# Substitutions in a minibinder against spermidine N(1)-acetyltransferase

The target is spermidine N(1)-acetyltransferase from Thermotogota.

Target sequence: MLHSERLFLRPYEIADAKNVLVFRNDPEVRRFLVPGIPYPLSVIEEERWIEGQSKEAECKSFAIILKETGEYIGGCGFNRINWQSRVATIGIFLGQPFWNKGLGTEAVRILIEFAFGELNVNKIKLQVFSFNKRAIRSYEKNGFKIEGVLREEVYRNGQYYDEIVMGLLASEWKDRRSAGETRSV

Starting binder: SKEIEELRFLIRALQQELRIAQDQLENGNRMISRSTTQQLINMYKQLIRILQKELARVIAEEAQ

This is the structural model for those sequences.
């Protein structure tokens, strides 16, 4: 699977389930989560509902693994691929201990190289909250450009928040590779 | 069996997290970006599928 200096990506495995649930209880991750609505707890309804979710063969999620320790640190992958337009939407999350160390930037780079080099998409895009300046800078380091602001897109805790749409074109990625990436790395 | 009960517990916990994430995505009441929320959803679906297959295997094995 794809790798970088410090990371590799792999498919999720049974053993990851405990680590994933630990991330759910992380105070910083939990701060951004909202308690769920009361949902009917019928086991049959739950199984039917989940079974109806599997339609897209191109939605892929990878576990992010530190090479040095073998430690699971988060997840990333393709949320959606529109094959007609050749546009992929990506997402990423990291556990709090791994923030501010360039690891998110490194993981996104792996996805970019896979998307353009192997999947041959034309564009990669994502949404990020306007207040998440760290994530925005991380995406900009990988060549993403801001394409728009979705004003007052999310309501929470009595307040509205904006989301930013960012994108990267295959031609822009190829130009960065041709220049040897010496300009702004 | 203990293994079966542990697998069922993990599956139900992940199913609950999946429902929460999907509601947040659909209703917009979230502090996690759409991109990150969708990745959590995809991850939960994959893990549930993997665990359900393992549960079925263990149940069949113990029924022999």
């Amino acid at each position: 699977m794809l790798h970088s200096e410090r990371l590799f990506l792999r498919p999720y495995e049974i053993a990851d389930a405990k680590n994933v649930l630990v991330f759910r209880n992380d105070p910083e991750v939990r701060r951004f989560l909202v308690p769920g609505i009361p949902y009917p707890l019928s086991v049959i309804e739950e199984e039917r509902w989940i079974e109806g979710q599997s339609k897209e063969a191109e939605c892929k999620s990878f576990a992010i693994i530190l090479k040095e320790t073998g430690e699971y640190i988060g997840g990333c992958g393709f949320n959606r691929i529109n094959w007609q337009s050749r546009v992929a939407t990506i997402g990423i999350f990291l556990g709090q201990p791994f923030w501010n160390k360039g690891l998110g930037t490194e993981a996104v780079r792996i996805l970019i190289e896979f998307a353009f080099g192997e999947l041959n998409v034309n564009k990669i895009k994502l949404q990020v909250f306007s207040f998440n300046k760290r994530a925005i800078r991380s995406y900009e380091k990988n060549g993403f450009k801001i394409e728009g602001v979705l004003r007052e897109e999310v309501y929470r805790n009595g307040q509205y928040y904006d989301e930013i749409v960012m994108g990267l074109l295959a031609s822009e990625w190829k130009d960065r590779r041709s220049a040897g990436e010496t300009r702004s790395v | 069996s203990k293994e079966i009960e542990e697998l069922r517990f993990l599956i139900r916990a992940l199913q609950q997290e999946l429902r929460i994430a999907q509601d947040q995505l659909e209703n917009g009441n979230r502090m996690i970006s759409r991109s990150t929320t969708q990745q959590l959803i995809n991850m939960y679906k994959q893990l549930i599928r993997i665990l359900q297959k393992e549960l079925a295997r263990v149940i069949a094995e113990e029924a022999q």

Every structure here, and every gain, loss or tie, is computed rather than measured.

## 1. Mutant L14->I + R19->Q

With L14->I + R19->Q, the binder is predicted to hold the target about as firmly as before. Both positions lie in the binder's first helix. I14 keeps leucine's contact with target L21 and also reaches A17, while Q19 gives up arginine's packing on target W49 and only grazes Y39. The changes may be individually minor or may offset each other. The starting design remains the running best.

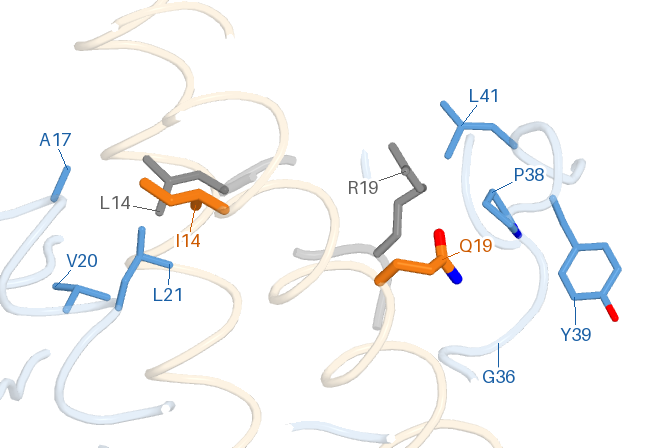
L14->I and R19->Q near target A17, L21 and Y39, with old side chains in gray, new ones in orange and target residues in blue. Dashes in these pictures mark polar contacts in a single prediction; the description keeps to bonds found in a majority of the models.

## 2. Mutant Q16->V + G28->K

The Q16->V + G28->K change seems to help predicted binding. Position 16, in the first helix, has no stable target contact as either residue. In the loop between the binder's helices, G28 brushes target V154 and Y155, and K28 extends that light contact to E153. Elsewhere, binder E6 gains a salt bridge with target K18. A lysine near a glutamate could be favorable, but neither substitution can be credited alone. Both are carried forward.

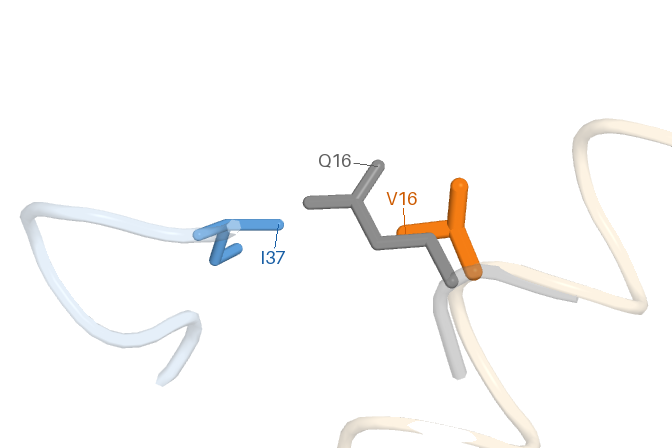
Q16->V beside target I37.

## 3. Mutant A13->K + M43->Q

It seems that the A13->K + M43->Q variant binds far less strongly than the running best in the model, which cannot place it reliably on the target. Previously, binder A13 in the first helix rested on target L21, and M43 in the second packed against target Y12, V20 and F93. Both substitutions put polar groups on hydrophobic surface, a plausible cause, though there are no dependable new contacts to check. Neither is kept.

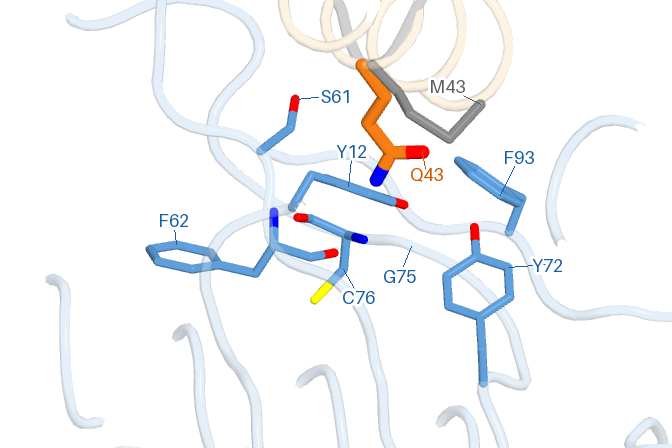
M43->Q, laid onto the earlier design's pose, near target Y12, C76 and F93.

## 4. Mutant R30->M + S33->I

With R30->M + S33->I, the binder is predicted to hold the target much less firmly. In the binder's loop, R30 formed a salt bridge with target E163, and S33 hydrogen-bonded to the backbone of target Q127. Neither hydrophobic side chain can take over those roles: M30 only skims target V34 and P35, and I33 skims F129. Binder R34 also loses its packing on Q127. The loop probably depends on at least one of these polar links, and the pair is dropped.

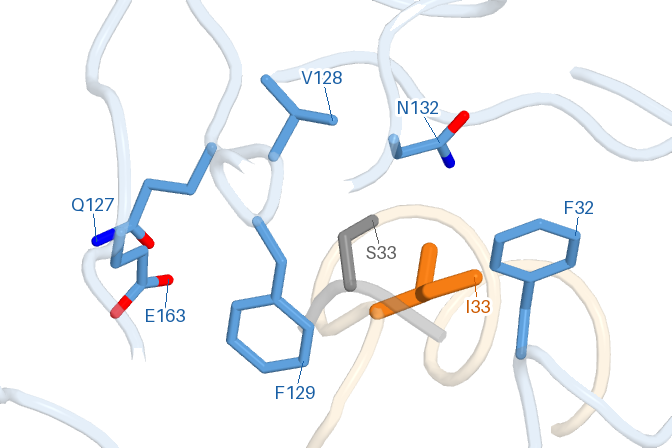
S33->I near target Q127, V128 and F129.

## 5. Mutant Q39->F

The Q39->F change seems to improve predicted binding. In the binder's second helix, Q39 lay against target C76, G77, G91 and F93, hydrogen-bonding to S61 and the G77 backbone. F39 sacrifices those side-chain bonds but keeps the packing, extends it to S61 and G75, and retains the backbone bond to target N79.

Glycines leave a strand's surface open, so a flat ring can lie close against it. Covering this patch is apparently worth more than glutamine's hydrogen bonds. F39 joins the running best.

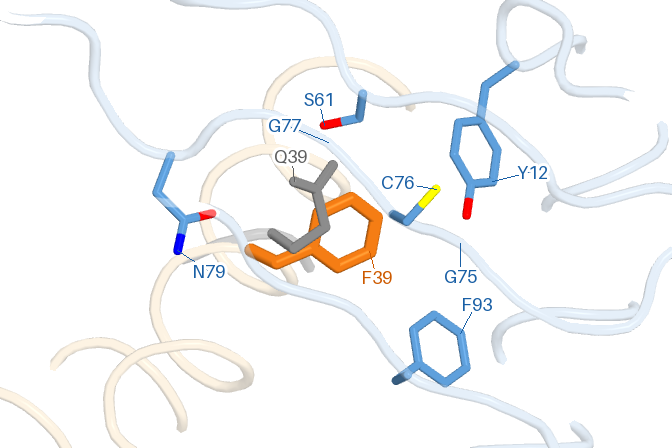
Q39->F among target S61, G75, C76, G77 and F93.

## 6. Mutant Q15->M + N42->L

It seems that the Q15->M + N42->L variant binds more strongly than the running best, as modelled. In the first helix, Q15 had no persistent contact, whereas M15 packs on target I50. In the second, L42 trades asparagine's hydrogen bond to the target N79 backbone for packing on S61. Binder S35 and Y44 also gain contacts with target L126 and R24, respectively, while binder Q46 loses a bond to the S61 backbone. Added nonpolar contact may explain the gain, though each substitution's share is unknown. Both are kept.

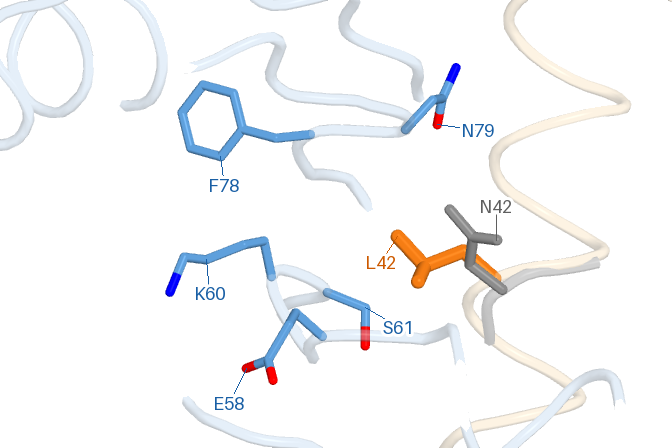
N42->L near target K60, S61 and N79.

## 7. Mutant I32->G + F39->N

With I32->G + F39->N, the binder is expected to hold the target far less firmly. N39 hydrogen-bonds to target S61 and N79 and still touches C76 and G91, but no longer covers G75, G77 or F93. Position 32 touches the target only lightly as either residue, yet nearby binder N29 and M31 lose their hold on target R156, and M31 also leaves F131. Reduced coverage at 39, a more flexible loop, or both could be responsible. The running best is unchanged.

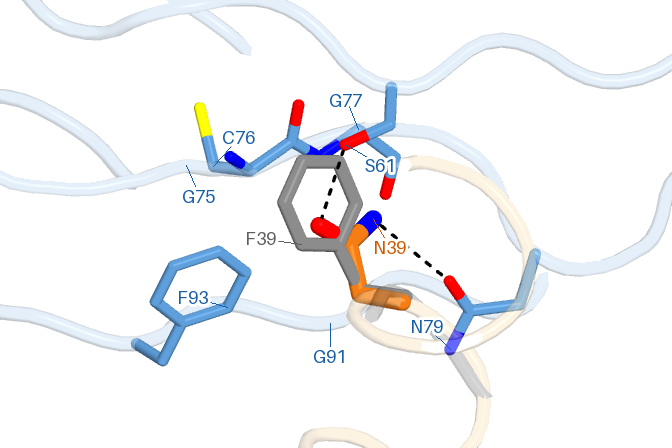
F39->N near target S61, C76, N79 and G91.

## 8. Mutant N29->S + L47->M

The N29->S + L47->M change seems to weaken predicted binding. The backbone of binder N29 hydrogen-bonded to target R156, while S29 merely brushes V154, Y155 and R156. In the second helix, M47 keeps leucine's contacts with target Y12 and A17 but loses V20. Either a shifted loop or a poorer hydrophobic fit could account for the loss, and neither substitution is retained.

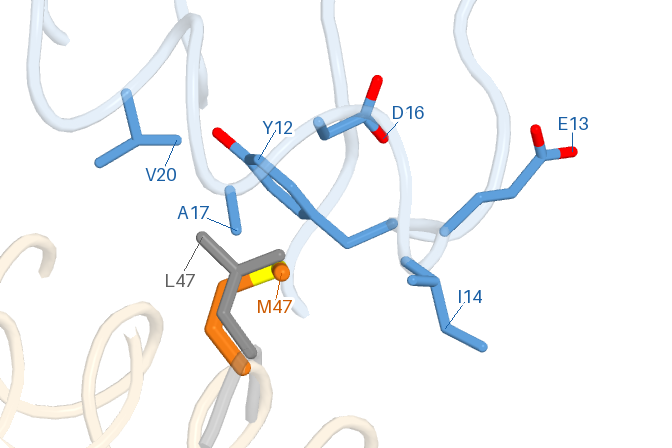
L47->M near target Y12, A17 and V20.

## 9. Mutant S33->R

It seems that the S33->R variant binds much less strongly than the running best in the prediction. The serine's hydrogen bond to the target Q127 backbone gives way to one made by the arginine's own backbone, and contacts shift in both binder helices. This time the position is tested alone. Together with the isoleucine of mutant 4, the result suggests that the site suits a small hydrogen-bonding side chain and has little room for bulk. S33 stays.

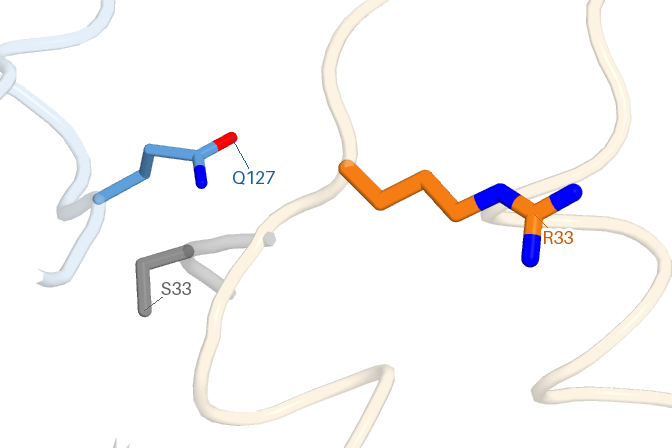
S33->R beside target Q127, with the old binder laid onto the new pose.

## 10. Mutant K28->G + L42->N

With K28->G + L42->N, the binder is predicted to hold the target about as firmly as the running best. Both positions revert to their starting residues. By now K28 has a salt bridge with target E153 and a backbone bond to Y155, and G28 loses both. N42 exchanges packing on target S61 for its former bond to the N79 backbone.

The tie cautions against crediting K28 or L42 for the earlier gains, although opposing effects could cancel here. The running best keeps both.

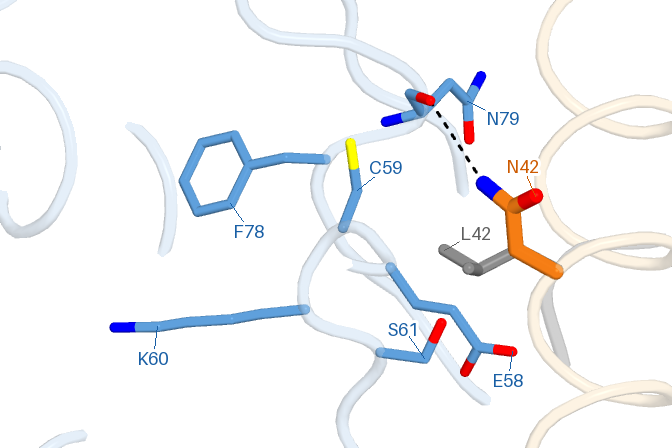
L42->N near target S61, F78 and N79.

## 11. Mutant L51->R + E54->A

The L51->R + E54->A change seems to hurt predicted binding badly, leaving no trustworthy bound arrangement. Binder L51 and E54, late in the second helix, both packed on target I14. Arginine brings a charge to that hydrophobic contact and alanine shortens the side chain beside it, so I14 may lose its cover. The cause remains uncertain, and the pair is discarded.

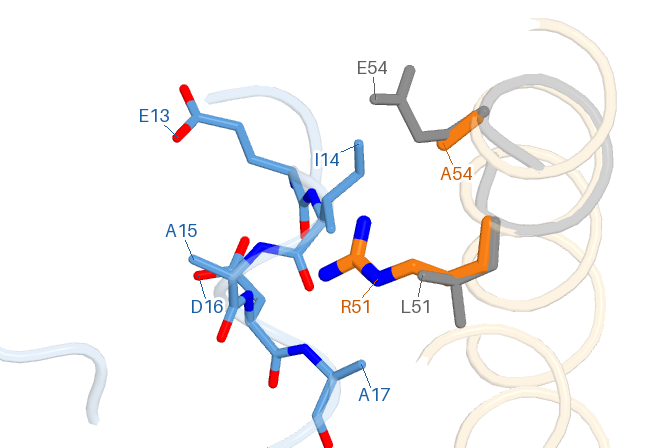
L51->R and E54->A, laid onto the earlier design's pose, near target I14 and A17.

## 12. Mutant I32->F

It seems that the I32->F variant binds about as strongly as the running best in the model. Like isoleucine, the ring only grazes target R24 and F129. Binder M31 loses packing on target F131 and Y161 without evident cost. Position 32 appears to tolerate a larger hydrophobic residue without profiting from it, so I32 stays.

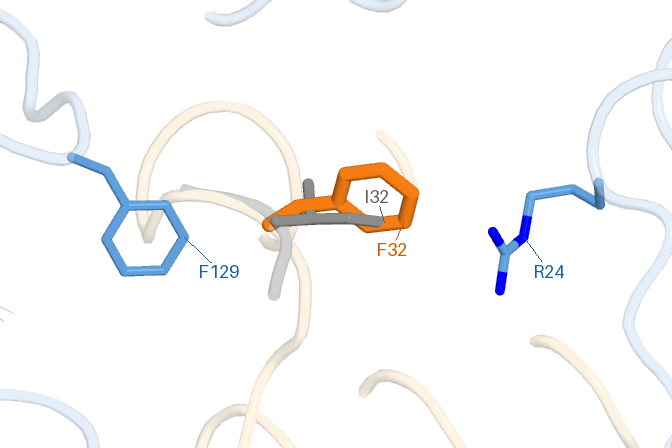
I32->F near target R24 and F129.

## 13. Mutant S35->R + Q38->Y

With S35->R + Q38->Y, the binder is predicted to hold the target far less firmly. Near the start of the second helix, S35 packed on target L126 and hydrogen-bonded to the Q127 backbone. R35 instead touches T89 and Q127, bonds to Q127 differently, and brings its positive charge close to target K125. Y38 packs on target N79 as glutamine did. Crowding and repulsion at 35 are plausible causes, but the tyrosine's effect cannot be separated. Neither is carried forward.

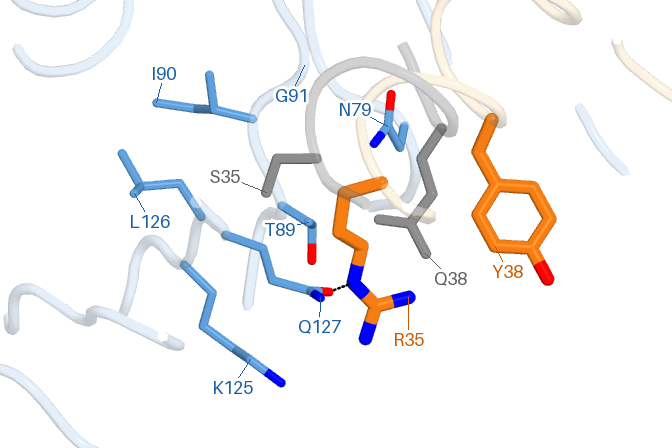
S35->R and Q38->Y near target N79, T89, K125 and Q127.

## 14. Mutant R19->K

The R19->K change seems to do little to predicted binding. In the running best, this first-helix arginine has no lasting target contact, and lysine makes none either. The positive charge is preserved, and the result fits the tolerance suggested by mutant 1. R19 remains.

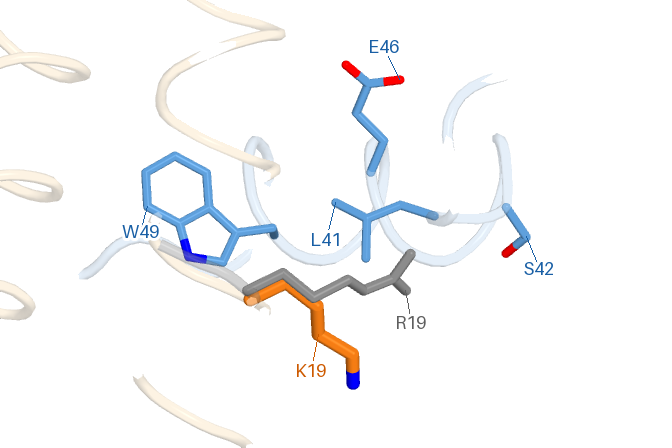
R19->K near target L41, E46 and W49.

## 15. Mutant L10->N

It seems that the L10->N variant is comparable to the running best in predicted strength. Binder L10 packed on target K18, whereas N10 touches L21, and binder E6 picks up the K18 contact. Binder F9 and V16 lose packing on target L33 and V29, respectively, without apparent penalty. This part of the first helix seems adaptable. L10 is retained.

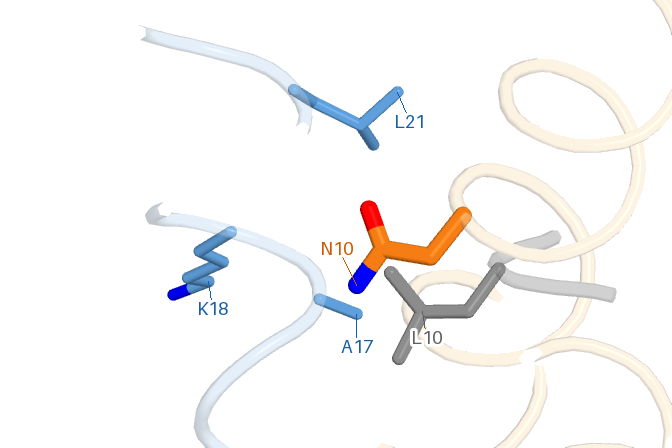
L10->N near target A17, K18 and L21.

## The final design

The best design overall is mutant 6, which carries Q15->M + Q16->V + G28->K + Q39->F + N42->L. It is predicted to bind far better than the starting design, with a confidently modelled interface.

Final binder: SKEIEELRFLIRALMVELRIAQDQLENKNRMISRSTTQFLILMYKQLIRILQKELARVIAEEAQ

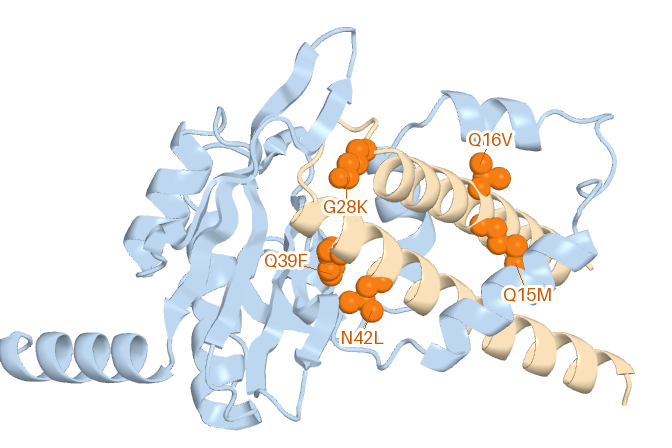
The final complex, with the target in pale blue, the binder in pale orange and side chains that differ from the start as orange spheres.

## What this target wants from a binder

The predictions favor a hydrophobic face on the binder's second helix. The clearest preference is an aromatic ring at 39, covering target G75, C76, G77, G91 and F93. Paired substitutions also support keeping M43 against target Y12, V20 and F93, L47 against Y12, A17 and V20, and L51 with E54 over target I14.

In and just after the binder's loop, they favor specific polar links: a small serine at 33, probably another at 35, both bonding to the target Q127 backbone, along with R30 paired with target E163 and the N29 backbone bonded to target R156.

In the first helix, they are consistent with nonpolar side chains at 13 and 14 against target L21, and at 15 against I50. Binder positions 10 and 19 look tolerant, and 32 accepts either isoleucine or phenylalanine.

The predictions argue against bulk at binder position 33, positive charge near target K125, and polar or charged replacements on the hydrophobic face, even when these add hydrogen bonds.